The target was the RNA 2',3'-cyclic phosphodiesterase of Marinobacter, or possibly one domain of it: MPRLFFGLEIPEAVKASLLQMKTQVAGARWQSRGQLHLTLAFLGQVEEPQVALACDLARGVTRAPFELNVQGLGCFGSPESPKILWAGVSPEDQLREFQQNLANRLTNNGFTLKNPSFKPHITISRFRPPTGSVASLLESHRNTSFGTMPVKDFVLFESTPGAGGSVYTVLERFVLPTHTD

The starting design was a 67-residue minibinder: MKLKSLIIKVSSGEEQKQIIIEDEDGNKYTFEKVKGQSKDDLLDEIMEAMIFDDEEYEILKKAIKEL

Folding the sequences together gives this model.
Amino acid sequence: MPRLFFGLEIPEAVKASLLQMKTQVAGARWQSRGQLHLTLAFLGQVEEPQVALACDLARGVTRAPFELNVQGLGCFGSPESPKILWAGVSPEDQLREFQQNLANRLTNNGFTLKNPSFKPHITISRFRPPTGSVASLLESHRNTSFGTMPVKDFVLFESTPGAGGSVYTVLERFVLPTHTD
Amino acid sequence: MKLKSLIIKVSSGEEQKQIIIEDEDGNKYTFEKVKGQSKDDLLDEIMEAMIFDDEEYEILKKAIKEL
């Protein structure tokens, strides 16, 4: 059973900007360029017949392309004992509307999403105890712009284990129409 | 401080032990370790999917050790 999520790819210029945040923090496990992404809907392990259904439901999500600014650092956990360091996006309203549409189509058709509370973010580092503080990094980059991110499509990712953490492969691409009808 | 919390437990599934997380509305979210996945990688997956306070995080870590 493949392990699947719908997500957004990160533009190469934004990835380059995010990778500049890598610094010495105890316990940090910085994401590689290939690991940077924004998760929309996490399905987990999906039986093969349900993969086709998920794709059909995703094709039914239509809206015009929009643009995000990748902006600001935050964390899950306390700044002194972080669990995840992430970059945010703004504005969130169009992204939340888009994600809600996708999520509703999936849940109304028998899928249970593993990320029931959508918090838009791009993980740039995970942490293993003992951890150093990210408080200075957060304060210095509260409003830093990492670039613009056009949302012209979204993808179905397969996640597989790898030596350096999860490996993400695009299985399907869903292009947003330039005319919403 | 926190009005509601997630319930995190290990349950025996048909094929393997599972992490079951239940929210305040009674919705259940099941996670299991796949072949080739380390316990640390499973923790990362769950932390990406859901938000935990410090107490919930410690319970989750303990639960993953029991898998």

The site was rich in basic side chains, including target R3, K83, R126 and R128, interspersed with nonpolar ones such as F42, F76 and P116. The binder faced it with its third strand, two helices and adjoining loops. All structures and binding effects described here were computed, and none was measured. Each mutant was compared with the baseline, the best design up to that point. Mutations always refer to the binder, and target residues are marked as such.

The first mutant combined Q16→K, D41→N, M50→G and E66→K. M50 had packed against target P116, D41 had grazed target R128 and G165, and the others had made no steady contact. For binding, the set was predicted to be detrimental. The binder shifted, and N41 hydrogen-bonded to target S166, but binder Y29, E32 and D44 each lost a contact. Removing the methionine side chain may have loosened the fit.

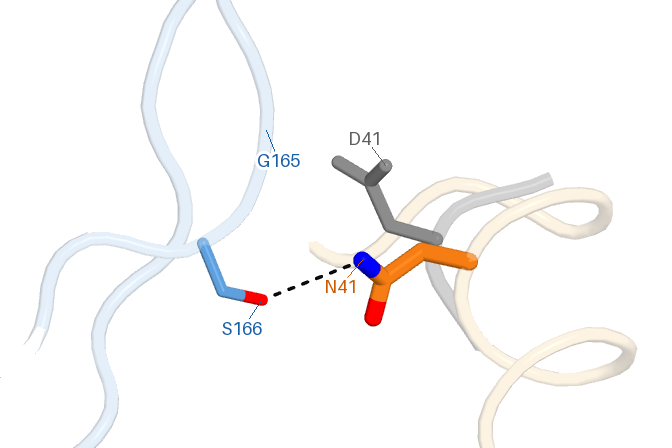
D41→N near target G165 and S166, with the old side chain gray, the new one orange and target residues blue. Only one of the repeated predictions is pictured each time, with dashes for its possible hydrogen bonds; the text goes by what most predictions agree on, which may be fewer bonds.

D44→Q, E45→W, M47→D and A49→Y all fell in the first helix. D44 and E45 had formed salt bridges with target R128 and R3, while M47 had lain against target K83, and A49 against target F42 and K114. This mutant showed a large loss in predicted affinity. It could not be placed reliably, perhaps because two charge pairs vanished as bulky rings arrived.

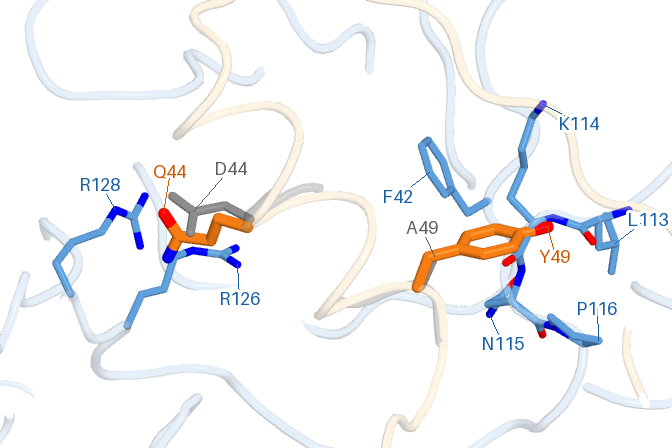
A49→Y and D44→Q overlaid on the baseline pose, near target F42, K114, R126 and R128.

The next mutant carried Y29→F, D40→Y, M50→L and Y57→F. Y29 had touched target T112 and P116, D40 had paired with target R128, and M50 and Y57 had rested on target P116 and K83, respectively. The model suggested a less potent binder. Most packing survived, but F29 lost target T112, and Y40 kept the backbone hydrogen bond to target R128 without the salt bridge. Packing apparently could not replace that charge, though the other mutations may have contributed.

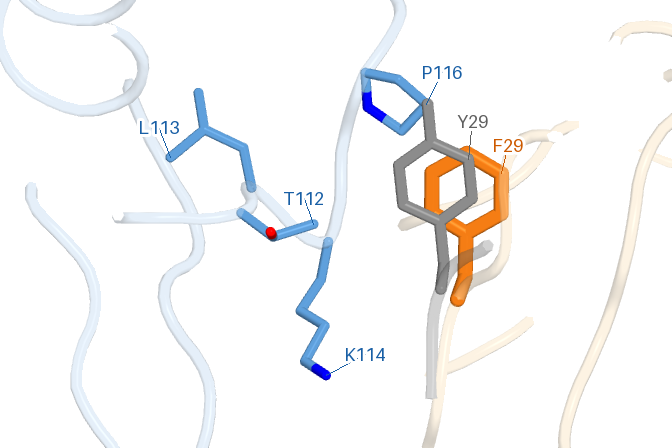
Y29→F beside target T112, K114 and P116.

E45→K, M47→K, A49→G and D54→Q replaced the partners of target R3, K83 and F42, including the salt bridge from D54 to target K83. Predicted binding went down sharply, and no dependable pose emerged. The new lysines were probably repelled by the basic site, and glycine also tends to destabilize a helix.

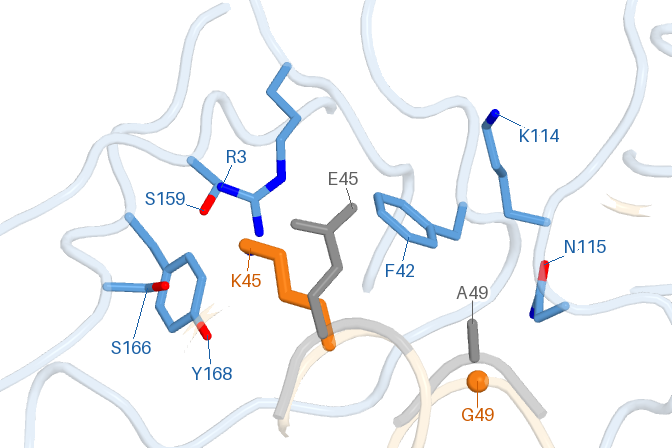
A49→G and E45→K overlaid on the baseline pose, near target R3, F42 and K114.

D44→N and E45→Q turned the acids facing target R128 and R3 into amides. Their computed effect was to reduce binding. The binder adopted a different pose, with N44 at target N115 and S117 and Q45 against target F76. Because amides preserve shape but remove charge, the result suggested that these charges helped to orient the helix.

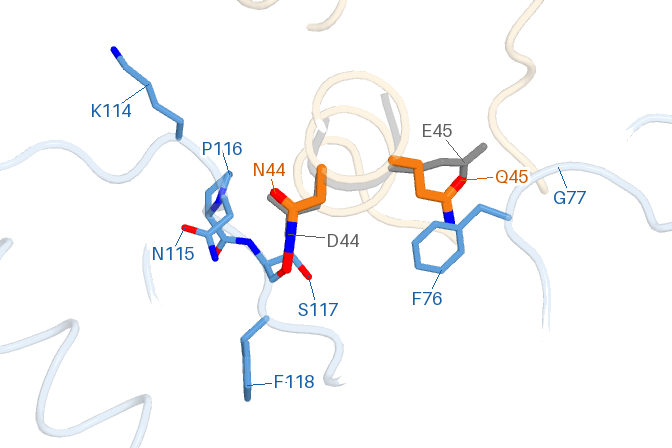
D44→N and E45→Q near target F76, N115 and S117, with the baseline binder overlaid on the new pose.

E32→R was then paired with E45→Q. E32 had hydrogen-bonded to target Q45, and E45 had met target R3 and F42. Together they greatly reduced predicted binding. The pose became uncertain, plausibly because the binder had lost two acids and gained a base opposite a positive surface.

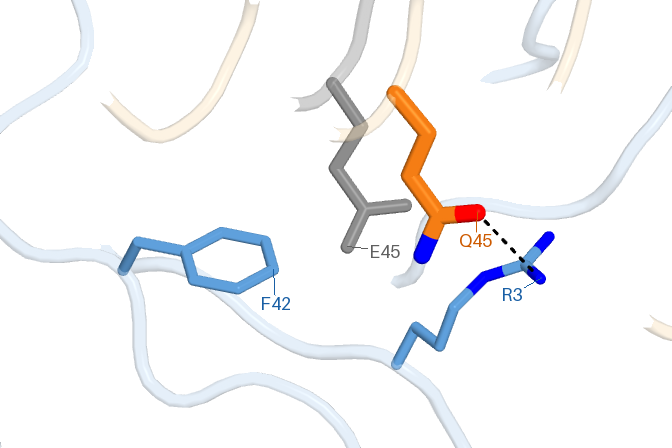
E45→Q beside target R3 and F42.

Another mutant combined G36→F, D40→I, D44→W and E48→N. G36 had brushed target P161, D40 and D44 had paired with target R128, and E48 had bridged to target R126 while hydrogen-bonding to target H121 and T123. The combination was predicted to be highly detrimental. No convincing complex formed, probably because both arginines had lost their acidic partners.

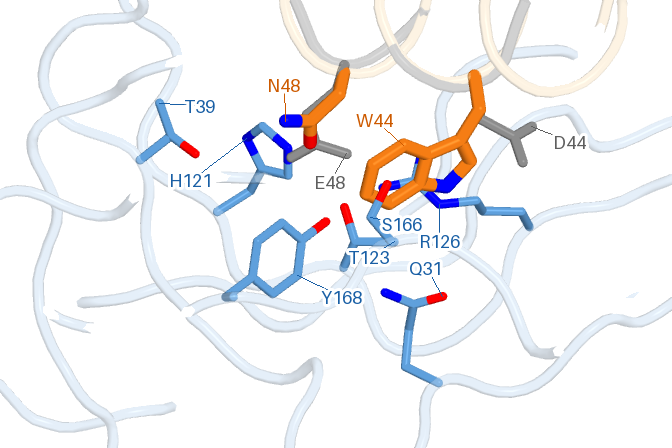
D44→W and E48→N overlaid on the baseline pose, near target H121, T123 and R126.

M47→R and E48→I altered the contact with target K83 and the polar network around target H121, T123 and R126. The calculation gave a steep loss in affinity and no trustworthy pose. An isoleucine side chain cannot form hydrogen bonds, and the arginine may have been unwelcome beside a lysine.

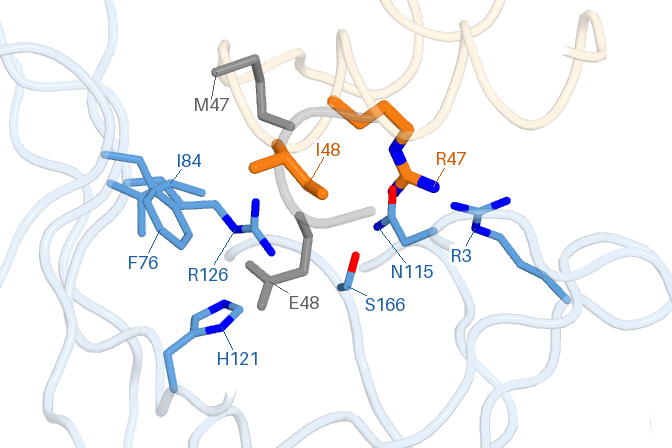
E48→I and M47→R near target I84, H121 and R126.

K9→R changed a first-strand residue with no steady contact, while M47→V shortened the side chain resting on target K83. The pair was predicted to make the binder more potent. V47 still packed on target K83, binder D41 gained a salt bridge with target R128, and E48 gained packing on target I84 and H121, although binder D44, A49 and I51 each lost a contact. The smaller side chain may have let the helix settle differently, but neither mutation was tested alone. Both entered the baseline.

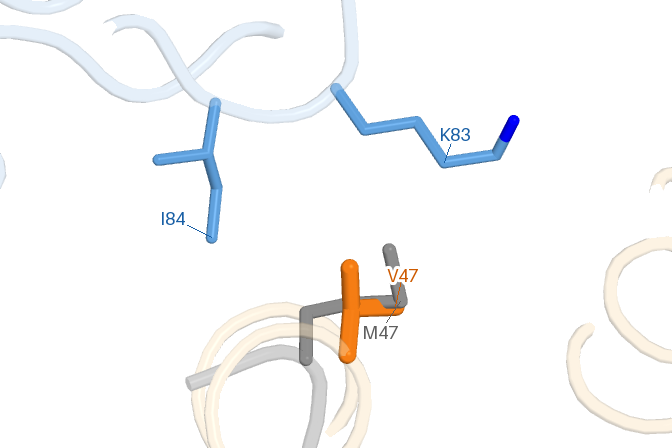
M47→V beside target K83 and I84.

Y29→I and E48→Y followed, replacing the ring on target T112 and P116 and the acid paired with target R126. Modelled binding fell steeply. I29 packed on target K114 and P116, while Y48 packed extensively and hydrogen-bonded to target H37 and T39. However, the salt bridge and the hydrogen bonds to target H121 and T123 were gone, which suggested that broader contact was a poor substitute for these interactions.

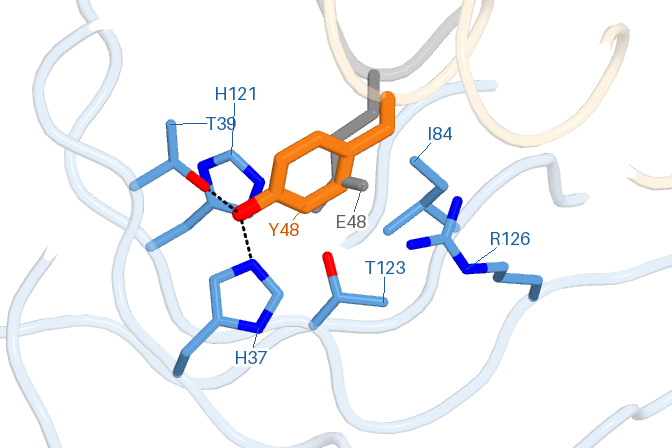
E48→Y among target H37, T39, H121, T123 and R126.

Y29→K, V34→I, E48→D and D54→N came next. Y29 had lain on target T112 and P116, V34 on target R3 and P161, and the two acids had paired with target R126 and K83. The expected effect was a severe reduction in binding, and the placement was unreliable. Aspartate may have been too short to do the work of E48, but the added lysine and neutralized D54 could equally have been responsible.

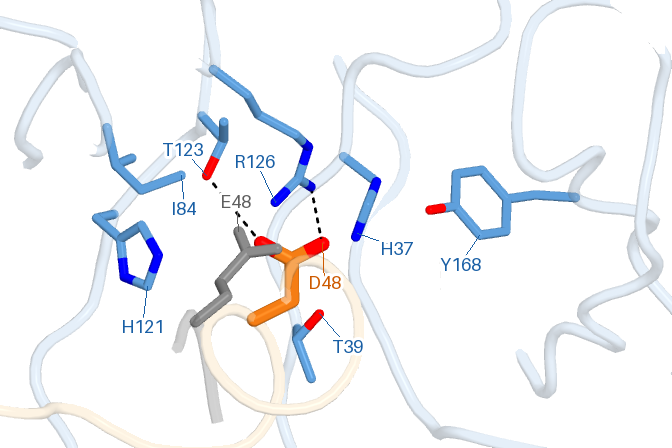
E48→D near target H121, T123 and R126.

T30→Q and F31→D, on the strand running along target K114, were combined with D44→W and E45→N, at the acids paired with target R128 and R3. These mutations greatly reduced predicted binding and left the pose unresolved. The likely cost was the removal of two salt bridges along with an aromatic packing surface.

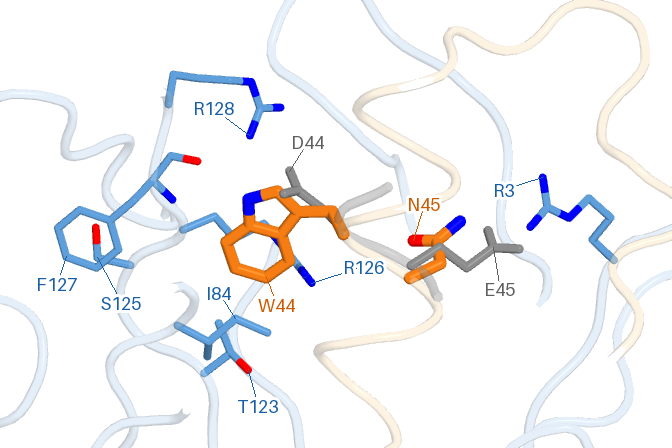
D44→W and E45→N overlaid on the baseline pose, near target R3, R126 and R128.

Y29→W and F31→L changed the rings lying against target T112, P116 and K114. In the model, this was detrimental to binding. W29 kept target P116 and hydrogen-bonded to the backbone of target L113, and L31 still met target K114. Packing on target T112 was lost, as was that of binder V34 on target P161, so the original rings may simply have fitted better.

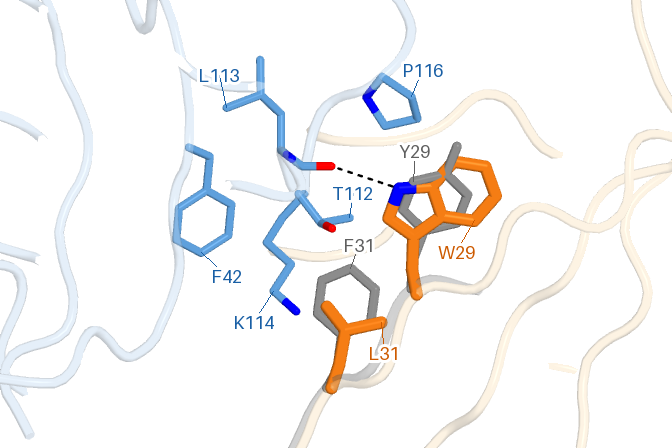
Y29→W and F31→L near target T112, L113, K114 and P116.

K35→Q and G36→A, in the loop skimming target P161, accompanied A49→L and Y57→I, whose original residues had touched target F42 and K83, respectively. The mutant showed a large loss in computed affinity. No pose was well supported. Leucine may have crowded a space suited to alanine, although its effect was not isolated.

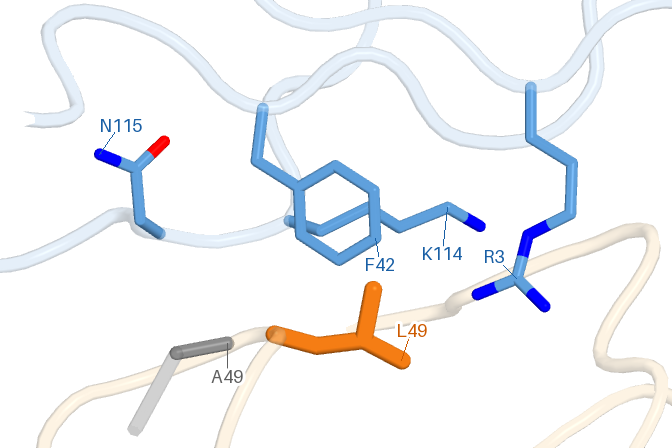
A49→L overlaid on the baseline pose, near target R3, F42 and K114.

M1→R, S11→K, K33→L and E66→K all changed residues without steady target contacts. Predicted binding went up. R1 only grazed target S117 and the other three remained out of contact, while binder F31 gained packing on target F42, and I51 on target F76 and S117. The mutated residues' own contacts did not explain the gain, which may have been indirect. All four were carried into the baseline.

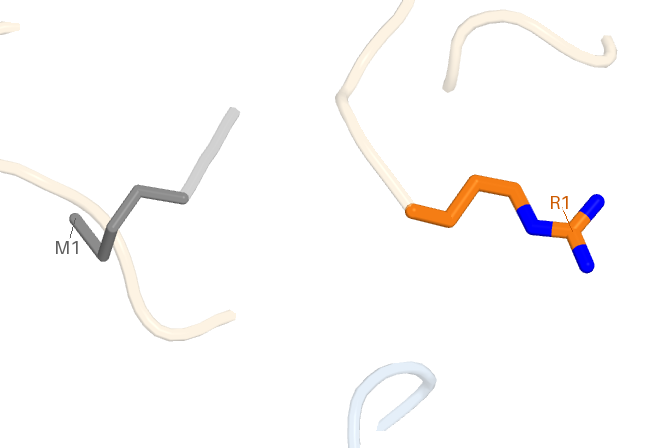
M1→R, with the previous binder overlaid on the new pose and no target residue close enough to draw.

E32→K and D41→E were tested together. In this baseline, E32 packed on target Q45, and D41 formed salt bridges with target R29 and R128. The predicted effect was weaker binding. K32 kept its packing, but E41 lost both bridges, and binder D54 lost a hydrogen bond to target S78. Side-chain length thus appeared to matter at position 41, though the charge reversal at 32 may also have hurt.

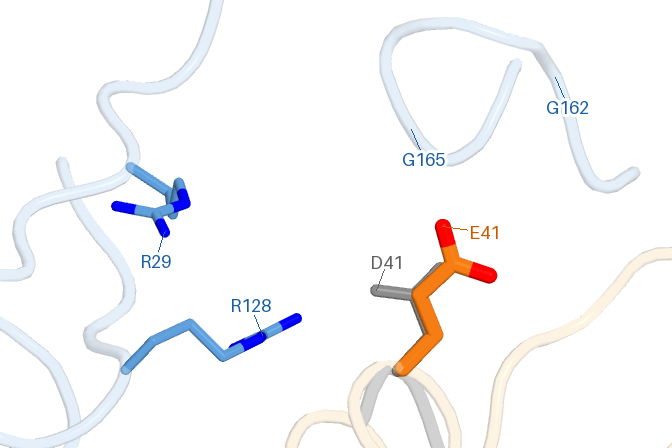
D41→E near target R29, R128 and G165.

Q37→L, D44→S, A49→L and M50→E replaced residues touching target P161, R128, F42 and P116, respectively. The calculation pointed to a far less potent binder. The pose changed, bringing S44 to target N115 and S117, L49 to target K83 and I84, and E50 into a salt bridge with target R126. These contacts apparently failed to compensate for the original arrangement.

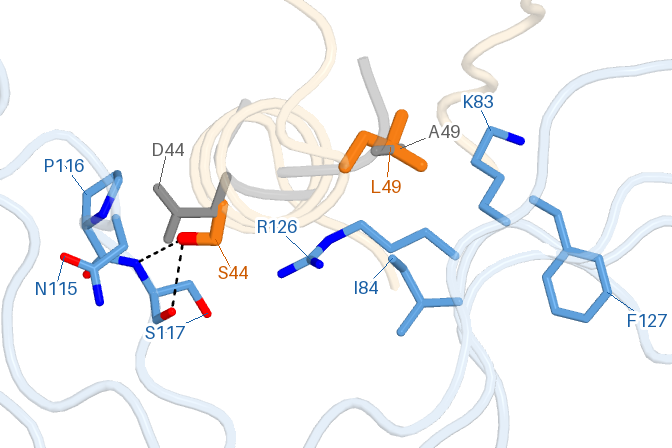
D44→S and A49→L near target K83, I84, N115 and S117, with the baseline binder overlaid on the new pose.

D41→Y and D54→T removed the acids paired with target R29 and R128 and with target K83. Computed binding dropped sharply. Y41 packed on target G165 and hydrogen-bonded to its backbone, whereas T54 made no steady contact. Losing salt bridges in both helices was the likely cause.

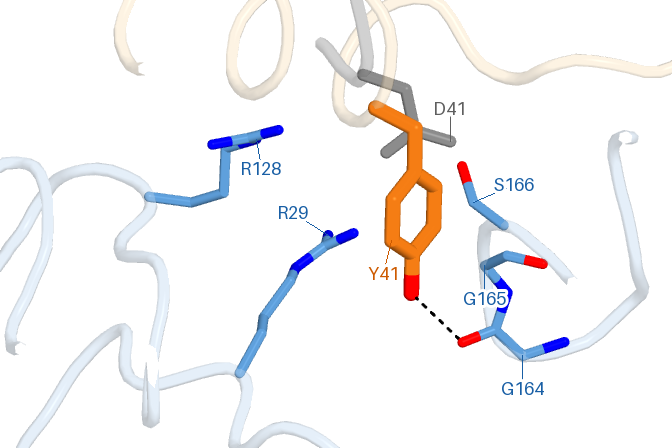
D41→Y near target R29, R128 and G165.

The best design overall carried M1→R, K9→R, S11→K, K33→L, M47→V and E66→K. It had a confidently modelled interface and was predicted to bind better than the starting design.

Its sequence was: RKLKSLIIRVKSGEEQKQIIIEDEDGNKYTFELVKGQSKDDLLDEIVEAMIFDDEEYEILKKAIKKL

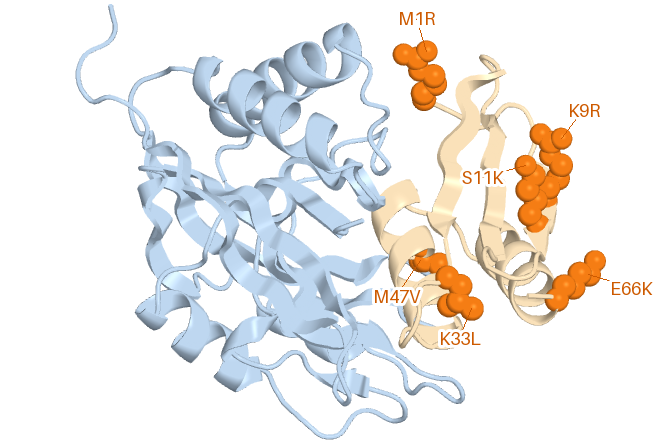
The final complex, with the target pale blue, the binder pale orange and the mutated side chains as orange spheres.

The predictions favored a binder that met this basic site with well-placed acids. On the first helix, D40, D41 and D44 surrounded target R128, with D41 also reaching target R29. E45 paired with target R3, and E48 engaged target R126, H121 and T123. On the second helix, D54 paired with target K83. The favored packing came from aromatic Y29 and F31 along the target loop from T112 to P116, a small A49 against target F42, V47 and Y57 against target K83, and nonpolar M50 and I51 against target P116 and F76, respectively.

Since every mutant carried several mutations, these preferences remained inferences. The predictions argued against neutralizing or reversing the interface acids, changing the length of D41 or E48, enlarging A49, or placing a base at position 47. Added positive charge was tolerated at positions with little or no target contact.